Changing a nanobody against archaeal elongation factor 1-beta, trial by trial

The target is archaeal elongation factor 1-beta, or possibly one domain of it: MAQVIVTLSIMPSSPDDDLDAIEESAKEKIKAFDGELAKSERKPVAFGLKSIELIFTMDEKKGSTDELESEISQIENVNSVSVTDVRRMFG

The binder is a nanobody (VHH) that starts from this sequence: EVQLQASGGGLVQAGGSLRLSCAASRSLDDFLVMGWYRQAPGKQRELVASILDAGAKKYPDSVKGRFAISRDNAENTVYLQMNSLKPEDTAVYYCNTITDDGEDFWGQGTQVTVSS

A model of the two together, with the target as the first chain:
Amino acid sequence: MAQVIVTLSIMPSSPDDDLDAIEESAKEKIKAFDGELAKSERKPVAFGLKSIELIFTMDEKKGSTDELESEISQIENVNSVSVTDVRRMFG
Amino acid sequence: EVQLQASGGGLVQAGGSLRLSCAASRSLDDFLVMGWYRQAPGKQRELVASILDAGAKKYPDSVKGRFAISRDNAENTVYLQMNSLKPEDTAVYYCNTITDDGEDFWGQGTQVTVSS
Repeated sequence: MAQVIVTLSIMPSSPDDDLDAIEESAKEKIKAFDGELAKSERKPVAFGLKSIELIFTMDEKKGSTDELESEISQIENVNSVSVTDVRRMFG
Repeated sequence: EVQLQASGGGLVQAGGSLRLSCAASRSLDDFLVMGWYRQAPGKQRELVASILDAGAKKYPDSVKGRFAISRDNAENTVYLQMNSLKPEDTAVYYCNTITDDGEDFWGQGTQVTVSS
């Protein structure tokens, strides 16, 4: 089965939001989407705000991540969600 | 640059076991995924095991229950334990990684030959 690697960038609503709670909820959405988490990171953006970067794999035939992005954007204290990178496992 | 050195191949009788090693020149923390692939003559290269940085493992049905991928972060090494080997497992085995930056690196292959 061909796999793709997807990078999501999740922007919280404020610097004071509970990043651990957002990250955990997003990981649960990825798992429900049949994705497999590869790595998570926090990246500074500006003025104390950090984005949450989640990198996961999914089956190529799953196609679009639009539904996953919509579900993650509905998590409390999430301002926005975007896909910043998509690549196949063989390069 | 990442260098991957695969070793541990050889000749083994059907039903036997081998353990392949893939030594990396960098910390395994720099990798998103490590995998073992194999290619038999006249066939396409196929995945036989993968492990993600977060720990999830995948195997195709052809080796599930017989092969196990593992890693030792202190030694920068990924392993493939191959049990209950069959002649159909005969192939050149390659290790591979995709780094955090999305670069692909492959080791040289190691030959595994399973006699009946």

The site lies mostly on the target's strands. In the starting design, the binder's CDR2 covers target Glu36, Leu37, Ala38 and Thr57 and reaches Gln3, while CDR1 and CDR3 both meet target Lys39. Nonpolar binder side chains rest on target Ile5, Ile55 and Met89, and the CDR3 backbone forms a hydrogen bond to target Arg87. The binder's framework also takes part, with Tyr37 and Trp106 lying against Phe90 in a loop at the target's C terminus. Residues are numbered sequentially along each chain, not by an antibody scheme.

Every structure here, and every gain, loss or tie, is a computed estimate rather than a measurement. Each trial is made on the best design so far, called the baseline, and is compared with it.

Trial 1 makes the change L32D, and the design is far less likely to bind, by the model. Binder Leu32, in CDR1, lies against target Lys39 and Ile55, whereas the aspartate version cannot be placed on the target with confidence. An acid next to a lysine may look attractive, but much of a lysine side chain is hydrocarbon, and isoleucine offers a charge no partner. The change probably removes nonpolar packing and puts a carboxylate where it would have to shed water.

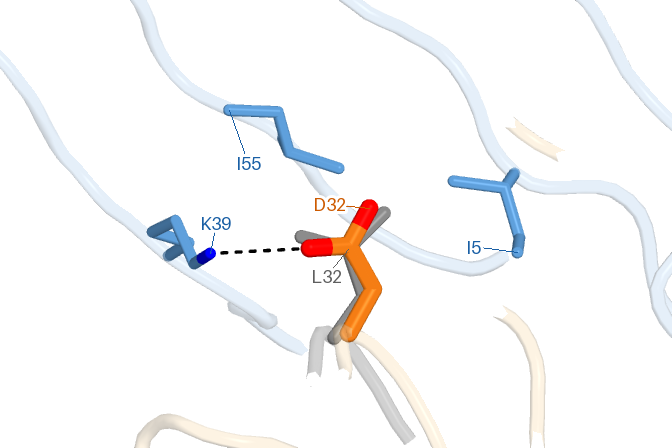
The L32D change, with the old side chain in gray, the new one in orange, and target Ile5, Lys39 and Ile55 in blue. Here and below, any dashes link polar atoms that lie close in one sampled model; the text follows the consensus of the predictions, so the two can differ.

In trial 2, A54G is strongly disfavored by the calculation. Binder Ala54, in CDR2, touches target Leu37 and Ala38, and its backbone forms a hydrogen bond with the backbone of Ala38. With glycine, no reliable complex emerges. Glycine can make the same hydrogen bond in principle, so the likely costs are the missing methyl group and a more flexible loop that holds the bonding geometry less well.

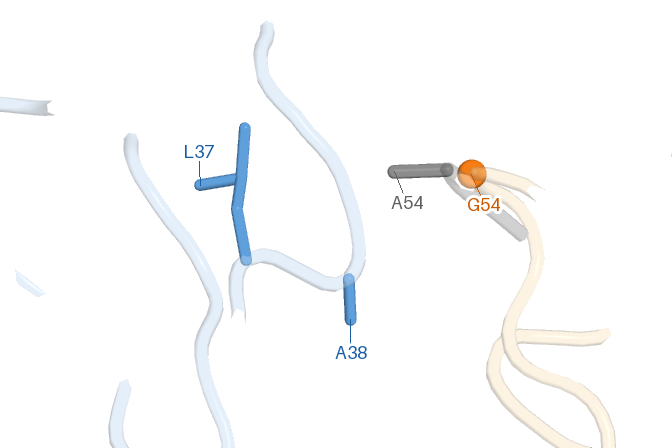
A54G is shown beside target Leu37 and Ala38.

Trial 3, I98V+D104E, underperforms in silico. Both changes are in CDR3, where binder Ile98 sits against target Ile5 and Met89 and binder Asp104 only grazes target Phe90. The variant's position on the target is uncertain. Valine is one carbon smaller than isoleucine and may fill the nonpolar patch less well, but its effect cannot be separated from that of the longer acid at position 104.

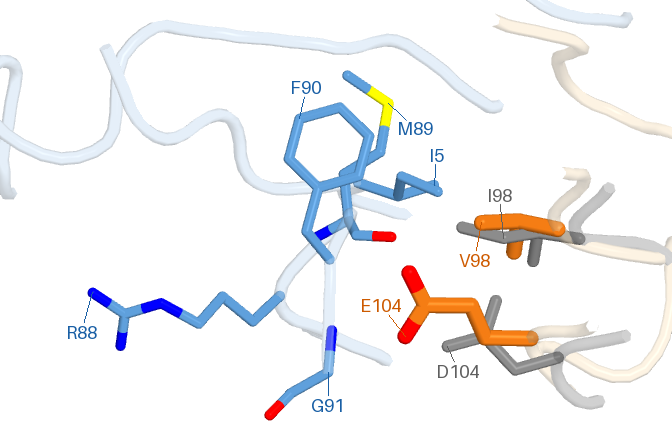
I98V+D104E is shown with target Ile5, Arg88, Met89, Phe90 and Gly91.

Trial 4 tries D29N, which leaves predicted binding about the same. Binder Asp29, in CDR1, forms a hydrogen bond to target Lys39 through its backbone, and asparagine keeps that bond. A contact made by the main chain can be indifferent to a modest side-chain swap, as this one seems to be. The baseline keeps Asp29.

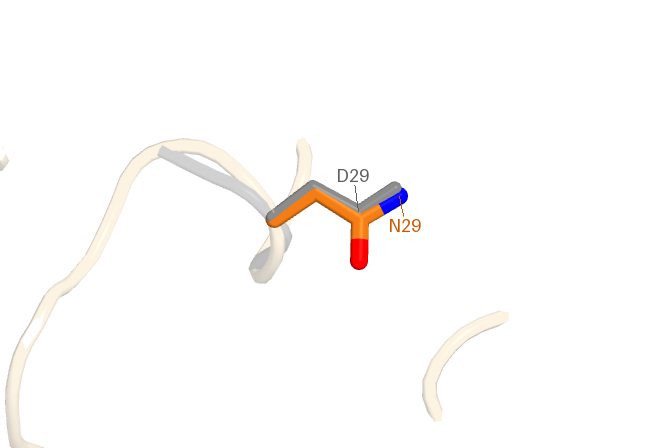
D29N is shown with no target residue near enough to be drawn.

With D53I+D100F in trial 5, the modelled interface deteriorates sharply. Binder Asp53, in CDR2, only brushes target Ala38 and Lys39. Binder Asp100, in CDR3, lies against Lys39 and forms a salt bridge with it, although it is also close to the like charge of target Glu41. The variant has no dependable placement. Exchanging both acids for bulky nonpolar groups may leave the lysine poorly partnered or crowd it, and either change could be responsible.

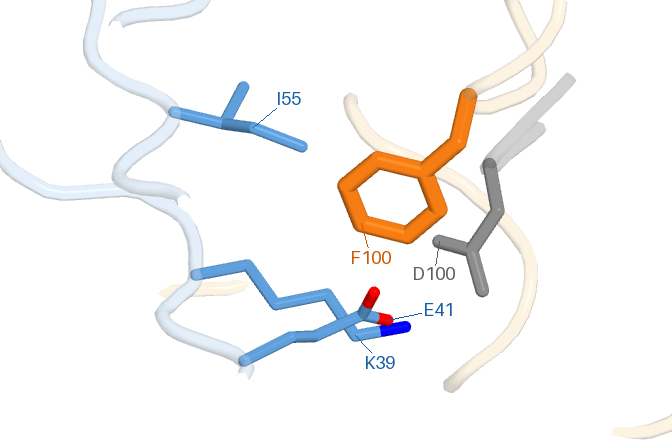
D100F appears with target Lys39, Glu41 and Ile55.

Trial 6, A56N+I98F, is predicted to impair binding severely. In the baseline, Ala56 of CDR2 touches target Glu36, and binder Ile98 meets target Ile5 and Met89. The new complex is too uncertain for its contacts to be read. Both replacements are larger, and a rigid phenyl ring differs greatly in shape from isoleucine, so crowding is plausible at either position.

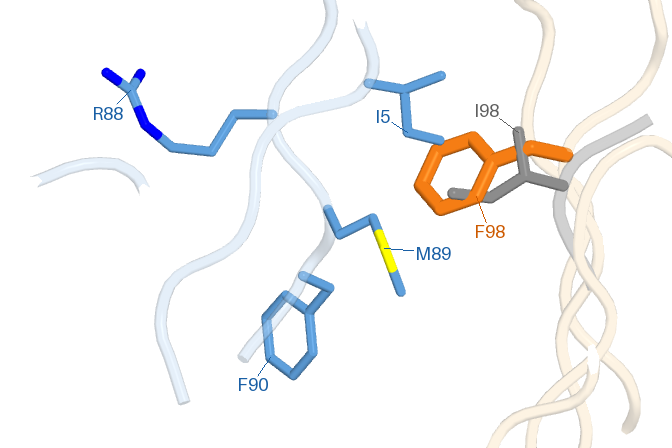
I98F is drawn near target Ile5, Arg88, Met89 and Phe90.

In trial 7, I98Y+D104Q is disfavored by the calculation. It replaces the isoleucine that rests on target Ile5 and Met89, along with the aspartate at the edge of target Phe90, and again yields no trustworthy arrangement. Smaller and aromatic replacements of binder Ile98 have now all appeared in losing designs. That suggests isoleucine suits the patch, although each replacement came with a second change.

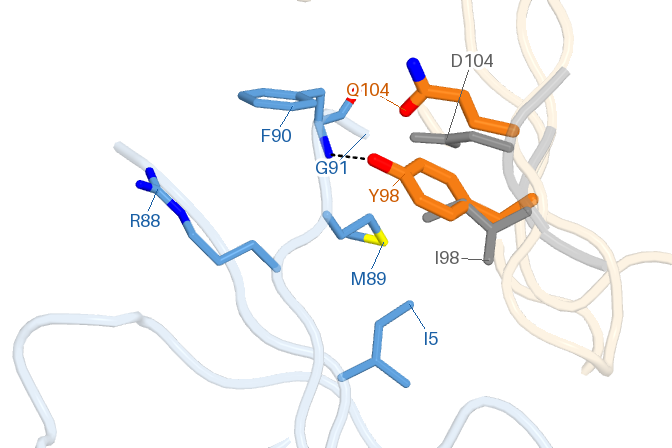
I98Y+D104Q appears with target Ile5, Arg88, Met89, Phe90 and Gly91.

Trial 8 combines V33L+L52W and underperforms badly in silico. Binder Val33, in CDR1, contacts target Met89, while binder Leu52, in CDR2, nestles among target Glu36, Ala38 and Thr57. The model cannot settle the enlarged variant on the site. More nonpolar surface helps only where there is room for it, and one or both of these positions may already be full.

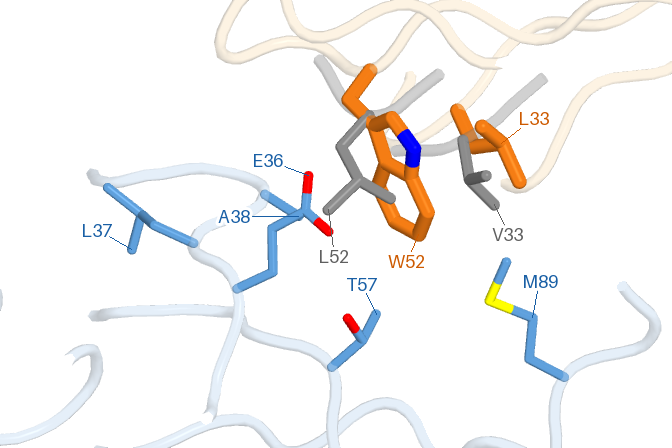
V33L+L52W is shown with target Glu36, Leu37, Ala38, Thr57 and Met89.

Trial 9, A54E, makes the design less likely to bind, by the model. The close approach of binder Ala54 to target Leu37 and Ala38, with its backbone hydrogen bond, gives way to an uncertain complex. The loss is smaller than with glycine. Together, the two results suggest that this position benefits from having a side chain, but that a long, charged one fits less well than a methyl group.

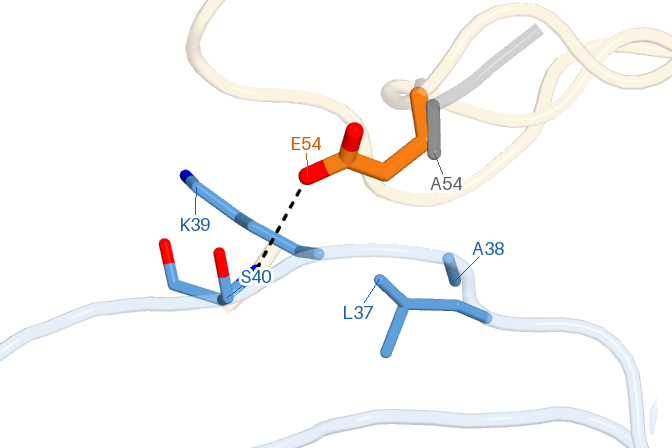
A54E is drawn beside target Leu37, Ala38, Lys39 and Ser40.

Trial 10 makes the change L32I, and the modelled interface improves. Binder Leu32 touches target Lys39 and Ile55, whereas Ile32 touches target Ile5 and Ile55. The two side chains have the same atoms but branch at different points, and the shift apparently directs the nonpolar surface toward a more nonpolar partner. This also fits the poor showing of aspartate here. L32I is carried forward into a new baseline.

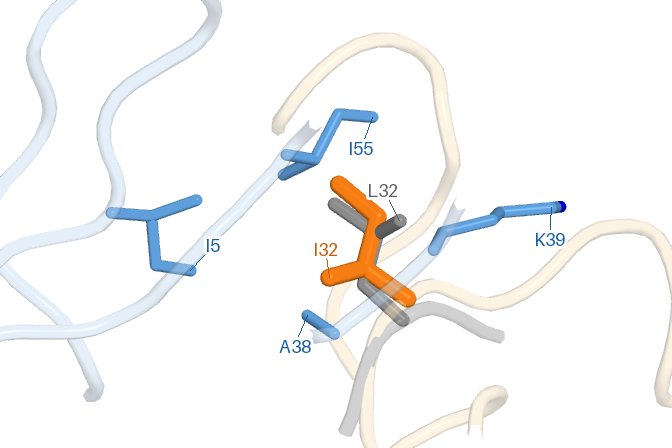
L32I is shown among target Ile5, Ala38, Lys39 and Ile55.

In trial 11, L52Q is predicted to impair binding greatly. Binder Leu52 lies against target Glu36, Ala38 and Thr57, and with glutamine the nanobody has no convincing position. Glutamate and threonine are polar, but both have carbon surfaces that a leucine can cover. An amide of similar size probably covers them less well and needs hydrogen-bond partners of its own.

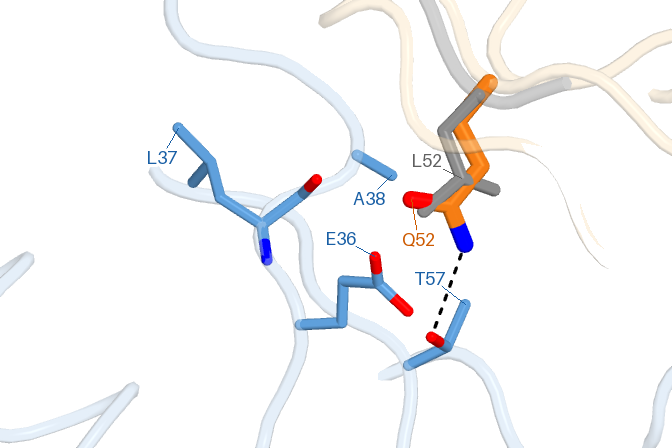
L52Q appears with target Glu36, Leu37, Ala38 and Thr57.

Trial 12, A54G+K58S, is heavily disfavored by the calculation. It removes the binder methyl group next to target Leu37 and Ala38 and shortens Lys58 of CDR2, which in this baseline forms a hydrogen bond to target Gln3. No reliable complex results. A54G alone caused a large predicted loss in trial 2, so it could account for this one without any contribution from K58S.

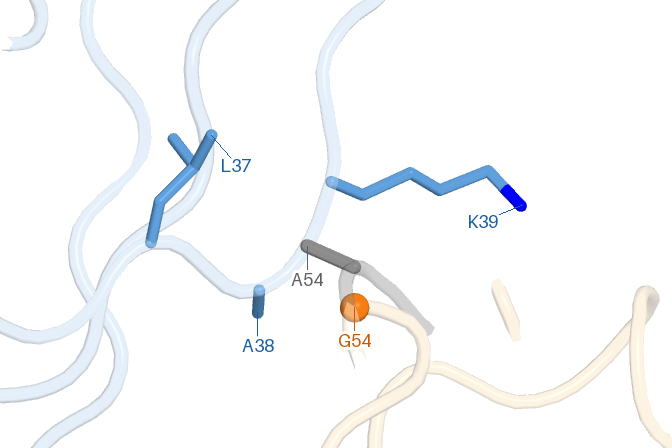
A54G is drawn with target Leu37, Ala38 and Lys39.

With D53P in trial 13, the design is far less likely to bind, by the model. In the current baseline, binder Asp53 rests against target Lys39 and makes a main-chain hydrogen bond with the backbone of target Ala38. The proline variant cannot be placed with any assurance. Proline lacks a backbone amide hydrogen and restricts the shape of the chain, so it probably disrupts the pairing of CDR2 with the target strand.

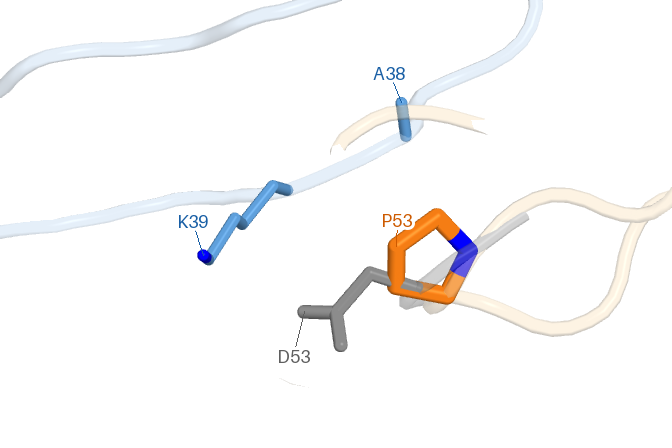
D53P is shown beside target Ala38 and Lys39.

Trial 14, K58N, performs about as well as the baseline in silico. The hydrogen bond from binder Lys58 to target Gln3 disappears, and the shorter asparagine finds no lasting contact. The bond seems to be worth little, perhaps because water can satisfy both partners just as well. The change is not kept.

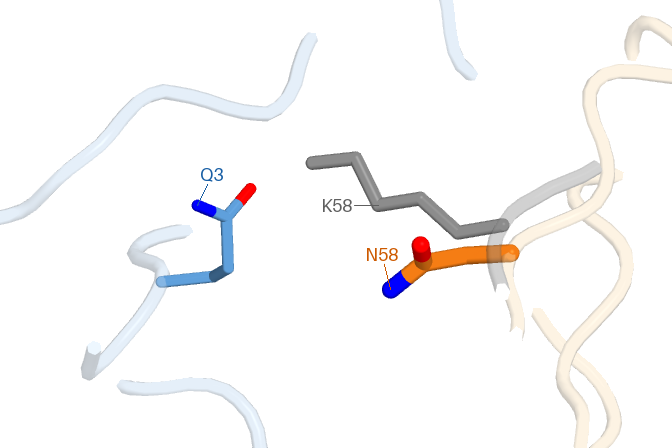
K58N appears with target Gln3.

Trial 15 tests K58S alone, and the calculation neither favors nor disfavors it. Serine also gives up the bond to target Gln3 and has no steady partner, while elsewhere the backbone of binder Phe31 gains a hydrogen bond to target Lys39. The tie supports the reading that A54G caused the loss in trial 12. Lys58 stays in the baseline.

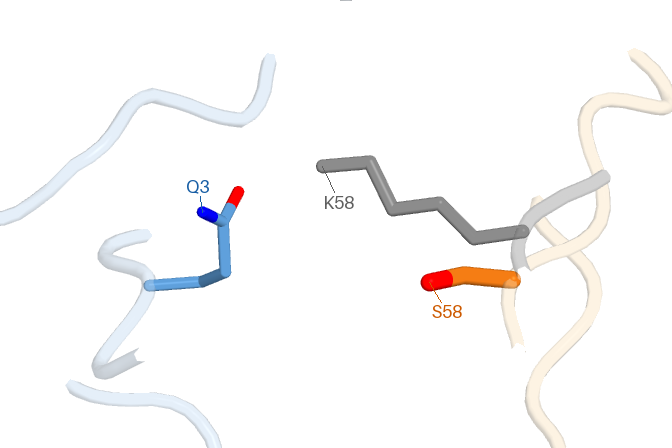
K58S is drawn near target Gln3.

Trial 16 combines S50F+D53Y, both in CDR2, and outperforms the baseline in silico. Binder Ser50 has no consistent contact, whereas Phe50 reaches target Gln3 and Met89. Binder Tyr53 keeps the backbone hydrogen bond with target Ala38 and the packing against target Lys39 that aspartate had. Elsewhere, binder Asp100 stops packing against Lys39 but retains its salt bridge. The surface newly covered by Phe50 is a plausible source of the gain, though a tyrosine ring along the lysine could also help, and neither change is tested alone. Both are carried forward.

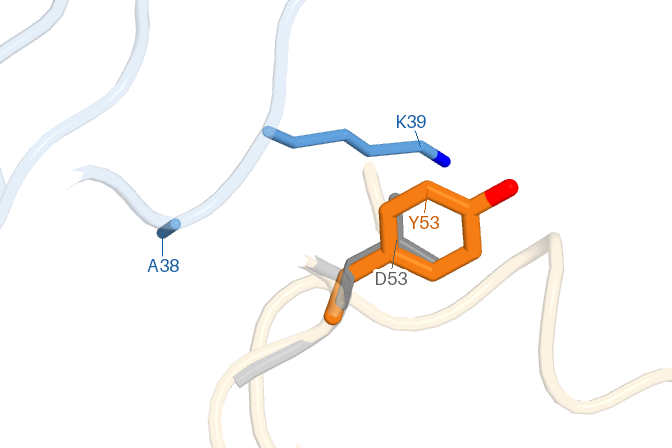
D53Y is shown beside target Ala38 and Lys39.

In trial 17, D100S leaves predicted binding essentially unchanged. Binder Asp100 has a salt bridge with target Lys39 but sits near target Glu41. Serine forms a hydrogen bond to the lysine instead, and binder Ile32 gains a contact with that same residue. Giving up an attraction and a repulsion together may roughly cancel out. The baseline retains Asp100.

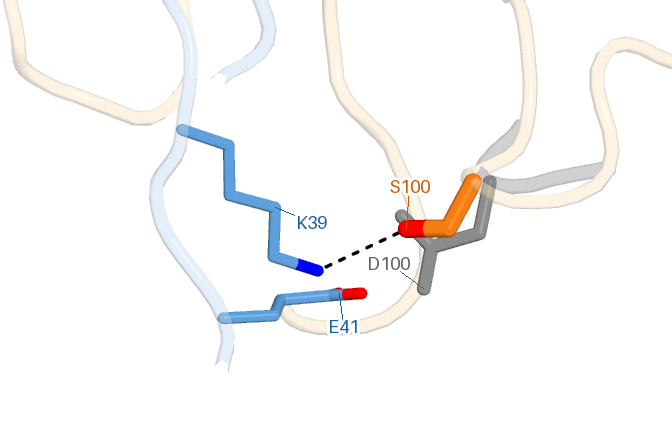
D100S appears with target Lys39 and Glu41.

Trial 18, G102R, is predicted to improve binding. In this baseline, Gly102 of CDR3 makes only glancing contact with target Arg87. Arginine forms a salt bridge with target Asp85 and a hydrogen bond to target Thr7, and it lies against Arg87 while bonding to it through the backbone. Binder Lys58 also gains a contact with target Met1. Placing one arginine beside another might seem unfavorable, but the long side chain reaches an acid that probably offsets the repulsion. The change is kept.

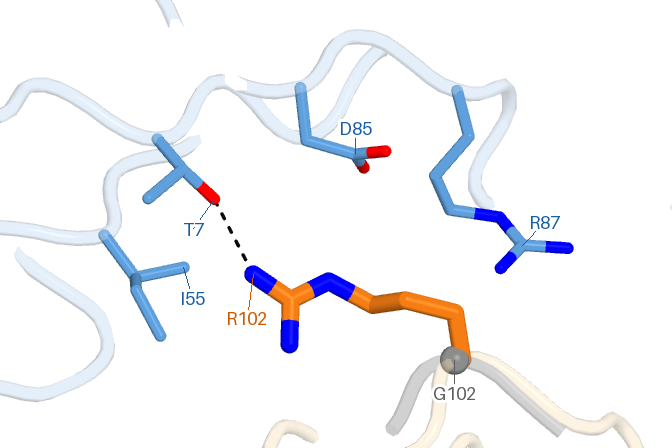
G102R is drawn with target Thr7, Ile55, Asp85 and Arg87.

The best design overall carries L32I+S50F+D53Y+G102R. By the model, it is far more likely to bind than the starting nanobody, and its interface is predicted with confidence.

Its sequence is: EVQLQASGGGLVQAGGSLRLSCAASRSLDDFIVMGWYRQAPGKQRELVAFILYAGAKKYPDSVKGRFAISRDNAENTVYLQMNSLKPEDTAVYYCNTITDDREDFWGQGTQVTVSS

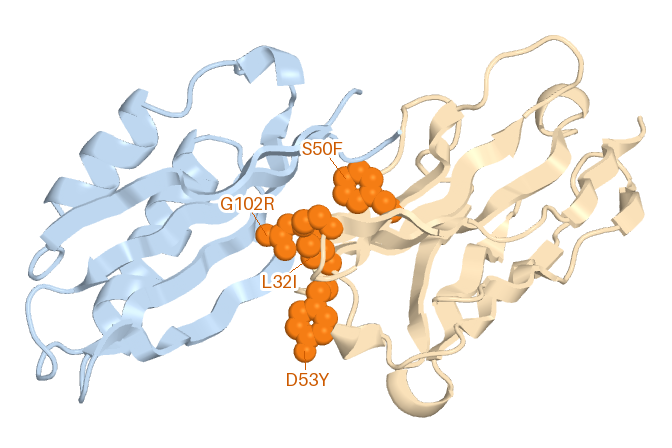
The whole final complex is shown with the target in pale blue, the binder in pale orange, and the side chains that differ from the start as orange spheres.

Against this target, the predictions favor a binder with closely fitted nonpolar side chains. Binder Ile32 covers target Ile5 and Ile55, binder Ile98 covers Ile5 and Met89, and binder Val33 also meets Met89, while framework Tyr37 rests on target Phe90. Shape appears to matter as well as polarity, since isoleucine is preferred to leucine at position 32.

Along the target strand from Glu36 to Lys39, the predictions favor a CDR2 that can pair backbone to backbone with Ala38, with leucine at binder position 52 and alanine at 54. Aromatic rings at binder positions 50 and 53 are favored as a pair. In CDR3, they favor arginine at 102, reaching target Thr7, Asp85 and Arg87, and accept either aspartate or serine at 100 as a partner for target Lys39. Binder positions 29 and 58 tolerate the polar replacements tried.

The predictions argue against an acid at binder position 32, a polar amide at 52, proline at 53, and glycine or glutamate at 54. Less firmly, because these changes came only in pairs, they also argue against replacing Ile98 or adding bulk at binder positions 33, 52, 56 and 100.